Binder variants against UPF0200 protein PH1008

The target is UPF0200 protein PH1008 from Pyrococcus horikoshii.

Target sequence: MIILLVGMPGSGKGEVAKAFRRRGIPVISMGDAIREEAEKRGIPKTPEGLKYVSLKVREELGPGAVAILTIPKVRGIIKRKGIVVIEGVRSPAEVQEFRREFKNERVIILAIHSPPKVRFERLRRRGRSDDPKTWNEFLDRDKKELGFGIGEVMSLADYVILNNCTFNEFQRKIEKVVSKILSNWP

Starting binder sequence: HLTDEEYKALAKKTASILYKKIDDMEKEVKAKMKSPAYKKLYLKVAKLMRILVKGVEDDEEMSTKDKAHLLSNLLYILNQIIAREKKLIN

Predicted starting complex, target first:
């Protein structure tokens, strides 16, 4: 079983990933494949270096490049554990690569939806160096993410969590959905 | 600050706009999308987006304010999906 965890920045994906990890389920990131590829190429893991590597691998391997780079790790985990959560999927092309490579696995899309204003406030409070500080910066970044095709992936979801609520309500929704998904896992 | 009735009306109006935009995208894809793979993708997106909009409308635990905010978020996402679909047709 492969679970593709999808959501816009600030949607609460981290809490969902934590719920899977707490149950002993491996969670891996698409972004880790880019960081590993940058290291292999001797390119600094700065924002500019990671952007360059991301563009370069897409030129070399096509729109599903990051999924292609992630597949070897996914195969190893599936062989050992039978299940994996993959976070950071952004495009239908990436979903297609996983479905094509793992035809004998259930590939499940879990989408987390949250309103833009709520996501902006979460990112602003978090205050990482790459997090938007203004509403316009947030909108520009959101448009770039949607330009990759994340909206289409979220629309293809098998399961949806609406995170427009308190932390405790969100945790209860997460536990319900995670339990339902895992009830169908051998 | 809006009342519950005003939020209910806003949610209903926003859902109506969403359904119309989904229907228009579906018609455009059927008529103009040349790639069989992209045609299949965007027709599936249209089907599942309708289900999601209806799921938000019919949710019994969600406040009318929260419904209005989530439907506005779905409209924001749908507008970007349509922008990509139009580029793929051209």
């Amino acid at each position: 079983m492969i679970i593709l965890l999808v959501g816009m920045p600030g949607s609460g994906k981290g809490e969902v990933a934590k719920a899977f990890r707490r149950r002993g389920i491996p969670v891996i990131s698409m972004g880790d494949a880019i960081r590993e590829e940058a290291e292999k190429r001797g390119i600094p893991k700065t924002p500019e270096g990671l952007k360059y590597v991301s563009l370069k691998v897409r030129e070399e391997l096509g729109p599903g490049a990051v999924a292609i780079l992630t597949i070897p790790k996914v195969r190893g985990i599936i062989k050992r554990k039978g299940i994996v959560v993959i976070e950071g999927v952004r495009s239908p092309a990436e979903v297609q690569e996983f479905r094509r490579e793992f035809k004998n696995e259930r590939v499940i899309i879990l989408a987390i939806h949250s309103p833009p204003k709520v996501r902006f406030e979460r990112l602003r409070r978090r205050g990482r160096s790459d997090d938007p500080k203004t509403w316009n910066e947030f909108l520009d970044r959101d448009k770039k993410e949607l330009g990759f095709g994340i909206g289409e992936v979220m629309s293809l979801a098998d399961y949806v969590i609406l995170n427009n609520c308190t932390f405790n309500e969100f945790q209860r929704k997460i536990e319900k959905v995670v339990s339902k998904i895992l009830s169908n896992w051998p | 600050h809006l009342t519950d009735e005003e939020y209910k009306a806003l949610a209903k109006k926003t859902a109506s706009i969403l359904y119309k935009k989904i229907d228009d995208m579906e018609k455009e894809v059927k008529a103009k999308m040349k790639s069989p793979a992209y045609k299949k993708l965007y027709l599936k997106v249209a089907k599942l987006m309708r289900i999601l909009v209806k799921g938000v409308e019919d949710d019994e635990e969600m406040s009318t304010k929260d419904k209005a905010h989530l439907l506005s978020n779905l409209l924001y996402i749908l507008n970007q999906i349509i922008a990509r679909e139009k580029k793929l047709i051209n």

All complexes described here are computer models, and the binding outcomes drawn from them are predicted rather than measured.

The first variant changes binder Val45 to Gln in helix 2, where the valine rests against target Glu152. Computed binding goes down. The variant cannot be placed reliably on the target, so its contacts are unknown, but a longer, polar side chain may fit poorly in this spot.

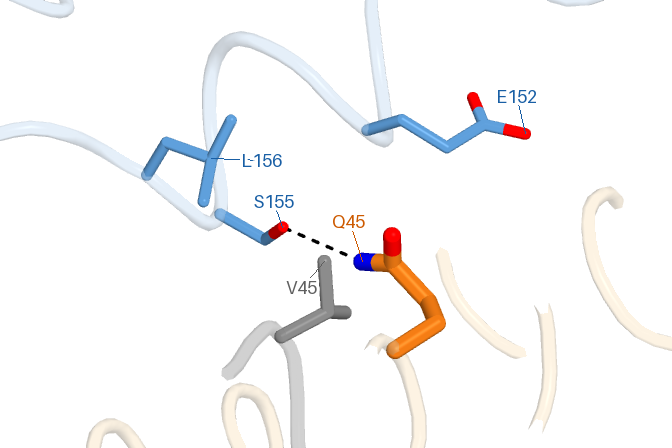
Val45 to Gln, with the old side chain in gray, the new one in orange, and target Glu152, Ser155 and Leu156 in blue. Dashes in these pictures mark polar contacts in a single prediction; the text goes by what most predictions agree on, which may be fewer bonds.

Again from the starting design, a variant combines Ala31 to Lys in helix 1 with Asn73 to His and Gln80 to Leu in helix 3. Ala31 has no lasting target contact, while Asn73 meets target Pro115 and Gln80 meets target Leu146. Predicted affinity falls sharply. No dependable complex emerges, and the loss cannot be assigned to any one mutation.

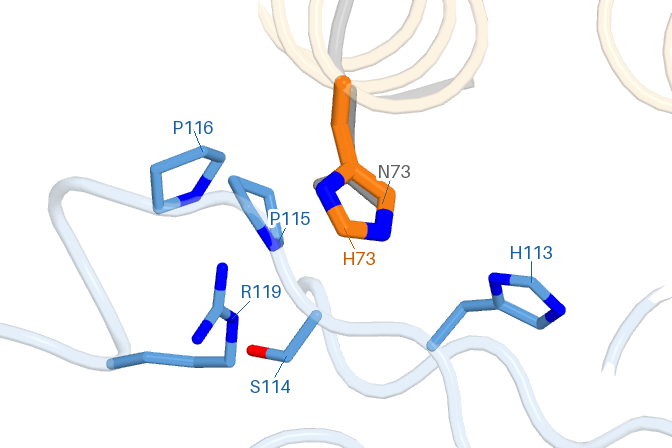
Asn73 to His, near target His113, Ser114 and Pro115.

Arg84 to Val replaces a helix 3 residue that lies against target Gly147 and Glu152, hydrogen bonding to the backbone of the first and forming a salt bridge with the second. The mutation is predicted to be damaging. The variant's position is uncertain, but a valine side chain can make neither polar interaction, which probably explains the loss.

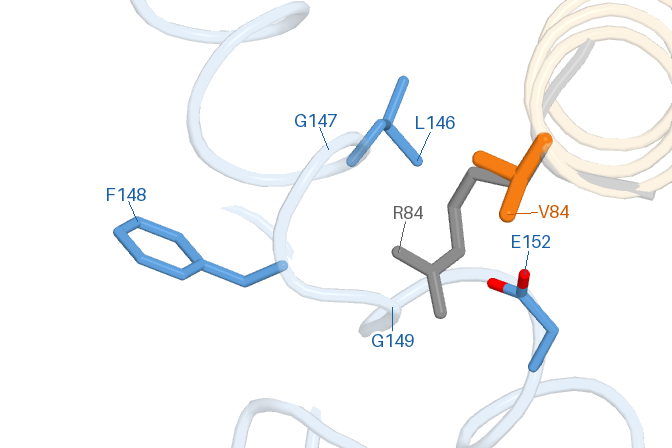
Arg84 to Val, overlaid on the earlier design's pose, with target Gly147 and Glu152.

Thr14 to Ile in helix 1 is tested with Asn73 to Gln and Ile81 to Val in helix 3. Thr14 makes no consistent contact, Asn73 touches target Pro115, and Ile81 covers target Gly151 and Glu152. The set is predicted to be tolerated, with about the same binding, and the starting design is retained. Gln73 spans target His113, Ser114 and Pro115, Val81 keeps the isoleucine's partners, and binder Met49 reaches target Ser155. The added contacts may be worth little, or the mutations may offset one another.

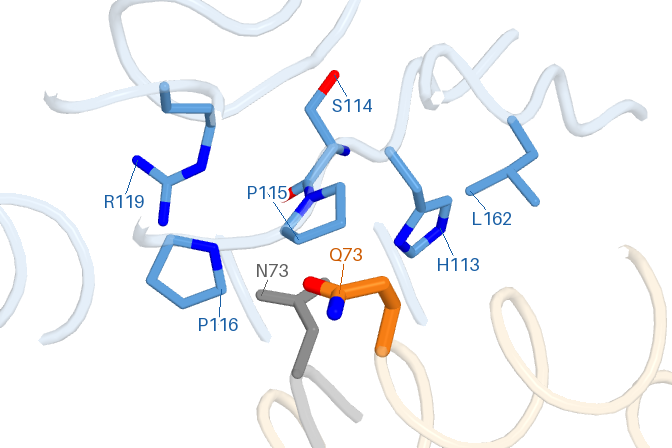
Asn73 to Gln, with target His113, Ser114 and Pro115.

Another variant carries Tyr42 to Lys in helix 2, and Asp66 to Leu and Leu74 to Lys in helix 3. Tyr42 leans on and hydrogen bonds to target Glu152, whereas Asp66 and Leu74 only graze target Asn164 and His113, respectively. It is far inferior by the score and has no well-defined binding position. Losing the tyrosine's interactions is a plausible cause, although the other mutations could contribute.

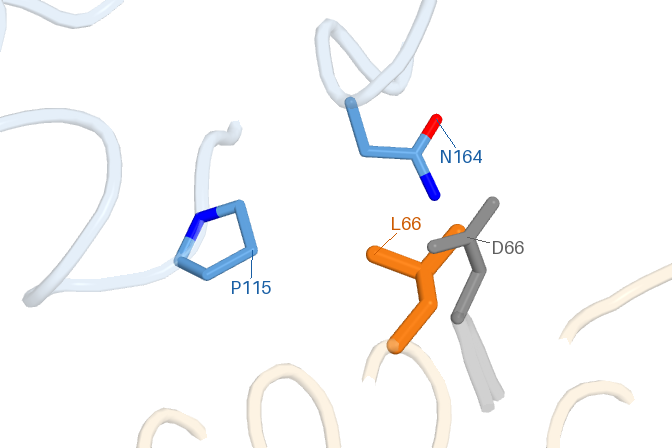
Asp66 to Leu, beside target Pro115 and Asn164.

Leu41 to Arg alters the helix 2 residue that sits on target Pro92. Computed binding goes down steeply. No trustworthy arrangement is found, but the nonpolar proline ring likely suits leucine better than a long, charged side chain.

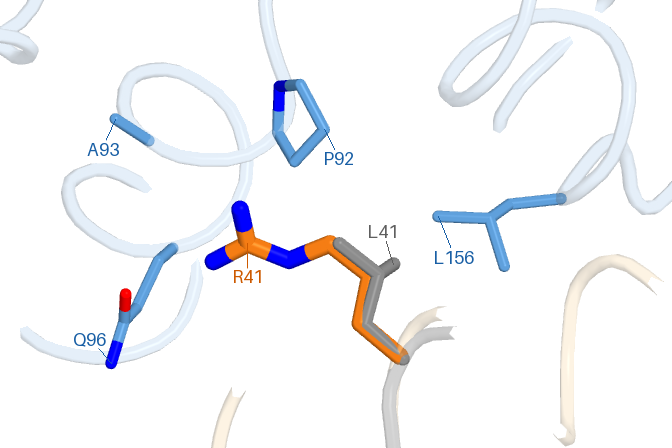
Leu41 to Arg, superimposed on the earlier design's pose, with target Pro92, Ala93 and Gln96.

Asp66 to Ser, Asn73 to Lys and Tyr76 to Arg are made together in helix 3. Asp66 brushes target Asn164, Asn73 contacts target Pro115, and Tyr76 lies across target Pro116, Asp142 and Leu146. The combination is predicted to be severely damaging, so the starting design remains the best design so far. The complex is too uncertain to show new contacts. Removing the aromatic ring or adding positive charge could be responsible.

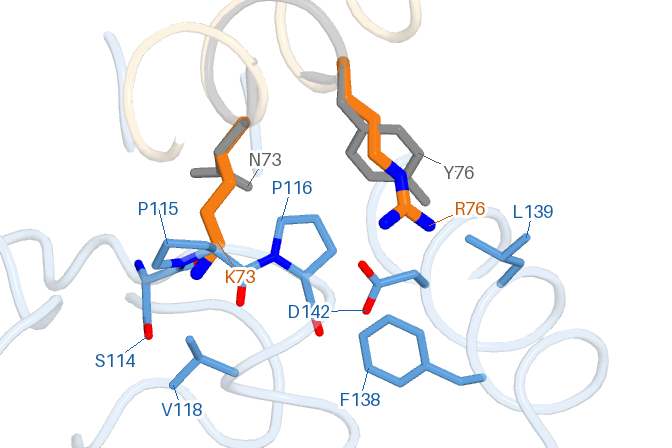
Tyr76 to Arg and Asn73 to Lys, overlaid on the earlier design's pose, with target Pro115, Pro116 and Asp142.

Ile81 to Val, now on its own, shortens the helix 3 side chain over target Gly151 and Glu152. Predicted affinity rises, and this becomes the best design so far. Val81 touches the same residues, and binder Asp66 gains a hydrogen bond to target Asn164. The smaller side chain may let the helix settle more comfortably against the glycine. The result also suggests that Thr14 to Ile, Asn73 to Gln or both masked this benefit earlier.

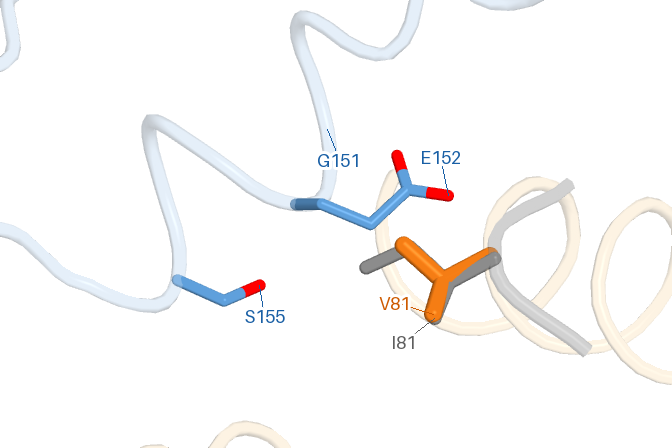
Ile81 to Val, with target Gly151, Glu152 and Ser155.

With Val81 in place, Leu48 to Gln changes a helix 2 residue that contacts target Leu156. Computed binding goes up markedly, and the mutation is carried forward. Gln48 still lies against Leu156 and adds a hydrogen bond to the backbone of target Ala157, although binder Lys44 loses touch with Leu156. Glutamine appears to serve two purposes, packing through its carbon chain and bonding through its amide.

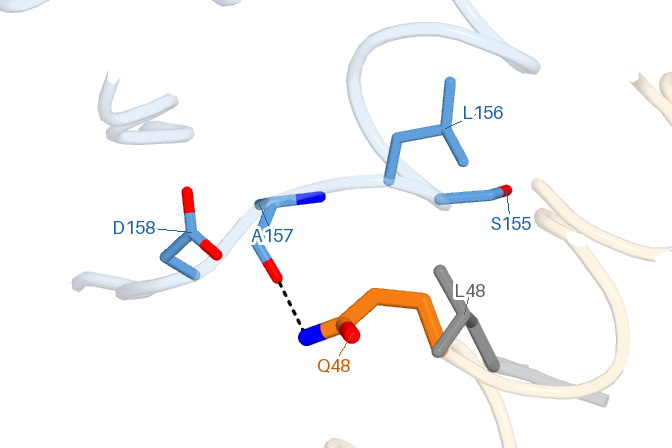
Leu48 to Gln, beside target Leu156 and Ala157.

Val45 to Lys revisits a helix 2 position that now rests on target Leu156. Predicted affinity falls a long way. Lys45 hardly reaches Leu156, and binder Leu41 and Tyr42 lose their packing against target Pro92 and Glu152, respectively. Together with the earlier glutamine result at position 45, this suggests that a compact, nonpolar residue helps seat the helix.

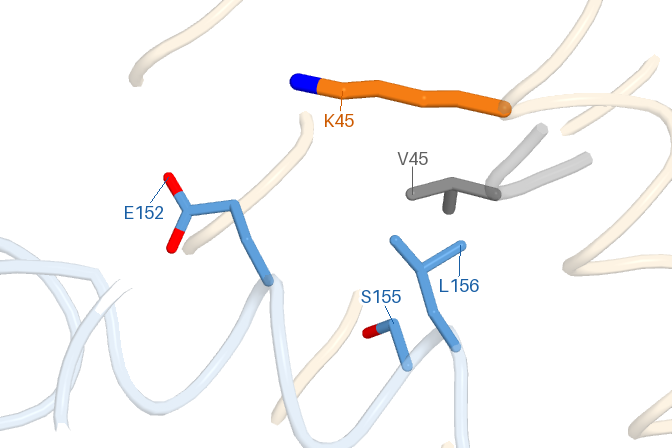
Val45 to Lys, with target Glu152, Ser155 and Leu156.

Leu52 to Ser in helix 2 is combined with His69 to Phe and Arg84 to Phe in helix 3. Leu52 contacts target Ser155, His69 skims target Leu162 and Asn164, and Arg84 bonds to target Gly147 and Glu152. The variant is inferior by the score. Ser52 only grazes target Ala157, Phe69 presses against Leu162 and Asn164, and Phe84 lies on target Leu146 and Gly147 without the arginine's polar bonds. Binder Asp66 also loses its hydrogen bond. The new aromatic packing apparently fails to repay these losses, though individual effects are unresolved.

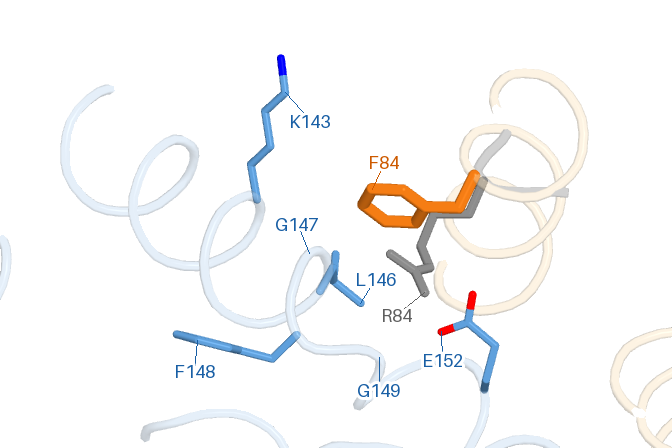
Arg84 to Phe, near target Leu146, Gly147 and Glu152.

Arg84 to Ile tests a single replacement of the residue bonded to target Gly147 and Glu152. It is predicted to be strongly damaging. Ile84 makes only glancing contact with target Leu146, Gly147 and Glu152. Binder Asp66 loses its bond to target Asn164, binder Ile77 leaves target Met154, and binder Lys44 regains target Leu156 while approaching the like charge of target Arg99. Every variant with a nonpolar residue at position 84 fares worse, pointing to a need for arginine's reach and charge.

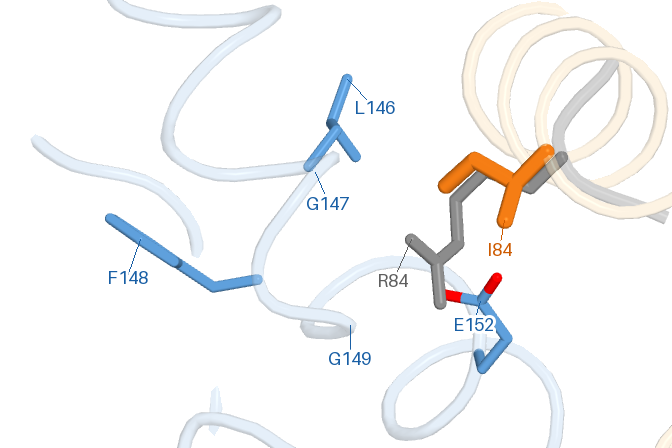
Arg84 to Ile, with target Leu146, Gly147 and Glu152.

Gln48 to Val replaces the helix 2 residue that touches target Leu156 and bonds to the backbone of target Ala157. Computed binding goes down, so glutamine stays. Val48 keeps the packing without the hydrogen bond, and binder Lys44 again meets Leu156 close to target Arg99. Both leucine and valine trail glutamine, supporting the hydrogen bond as its likely advantage.

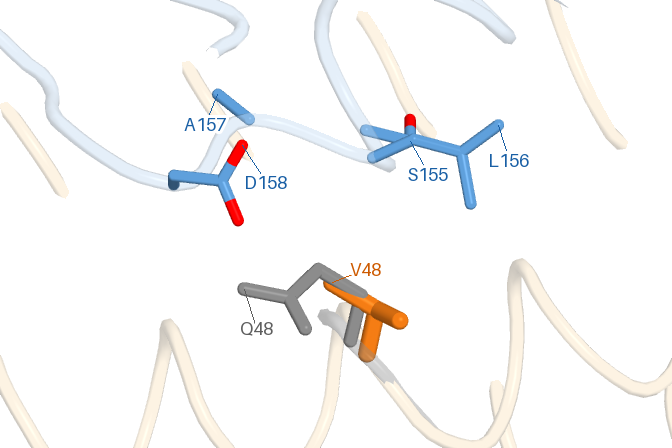
Gln48 to Val, beside target Leu156 and Ala157.

His69 to Thr, Leu74 to Phe and Gln80 to Gly are introduced together in helix 3. His69 lightly touches target Leu162 and Asn164, Leu74 brushes target His113, and Gln80 rests on target Leu146. This variant is superior by the score and becomes the best design so far. Thr69 fits against target Pro115, Leu162 and Asn164, Phe74 covers target His113 and Val160, and Gly80 scarcely meets Leu146. Binder Val45, Ile77 and Arg84 gain contacts with target Glu152, Met8 and Gly149, respectively, while binder Asp66 loses its hydrogen bond and Arg84 its packing against Glu152. Fuller packing at positions 69 and 74 may outweigh the losses, but no mutation is tested separately.

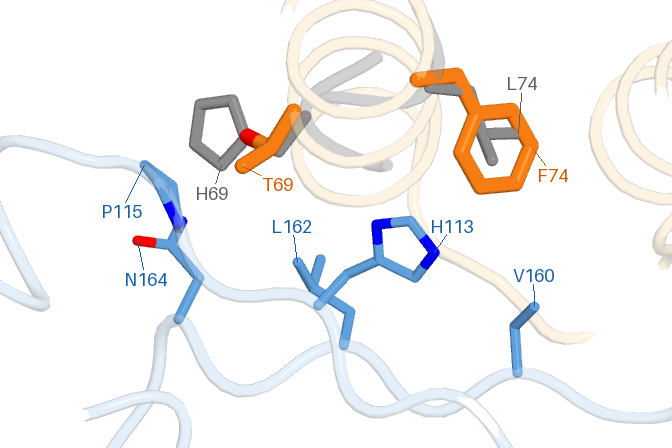
His69 to Thr and Leu74 to Phe, with target His113, Pro115, Val160, Leu162 and Asn164.

On that background, Val45 to Phe in helix 2 accompanies Tyr76 to Arg and Val81 to Arg in helix 3. Val45 contacts target Glu152 and Leu156, Tyr76 lies on target Pro116 and hydrogen bonds to target Asp142, and Val81 covers target Gly151 and Glu152. Predicted affinity falls sharply, and no reliable complex is obtained. Large side chains may crowd both valine sites, and the tyrosine's interactions are forfeited, but these possible causes cannot be separated.

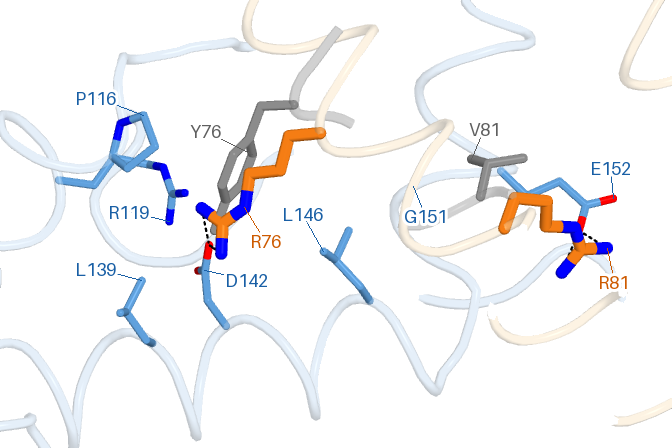
Tyr76 to Arg and Val81 to Arg, with target Pro116, Asp142, Gly151 and Glu152.

The best design overall carries Leu48 to Gln, His69 to Thr, Leu74 to Phe, Gln80 to Gly and Ile81 to Val. Its predicted binding is far better than that of the starting design, and its interface is modelled with confidence.

Final binder sequence: HLTDEEYKALAKKTASILYKKIDDMEKEVKAKMKSPAYKKLYLKVAKQMRILVKGVEDDEEMSTKDKATLLSNFLYILNGVIAREKKLIN

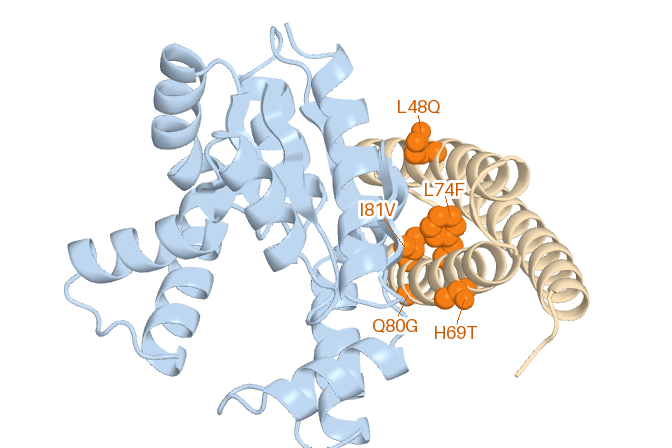
The final complex, with the target in pale blue, the binder in pale orange and the side chains that differ from the start as orange spheres.

The predictions favor a binder that meets this target through helices 2 and 3, pairing snug nonpolar packing with well-placed polar bonds. Single mutations give the clearest guidance. They favor nonpolar leucine at binder position 41 against target Pro92, and compact valines at 45 and 81 against target Gly151, Glu152 and Leu156. They also favor glutamine at 48 to bond with the target's Ala157 backbone, and arginine at 84 to engage its Gly147 backbone and Glu152 carboxylate.

Combined mutations lend weaker support to tyrosines at binder positions 42 and 76, which bond to target Glu152 and Asp142, and to threonine at 69 and phenylalanine at 74. In the final model, binder Met49, Leu52, Leu70 and Ile77 add nonpolar packing, Asn73 bonds to target His113, and Glu61 and Asp66 form salt bridges with target Lys176 and Lys173, though none is tested alone. The predictions argue against arginine at 41, long polar or charged residues at 45, and nonpolar replacements that give up the bonds made at 48 and 84.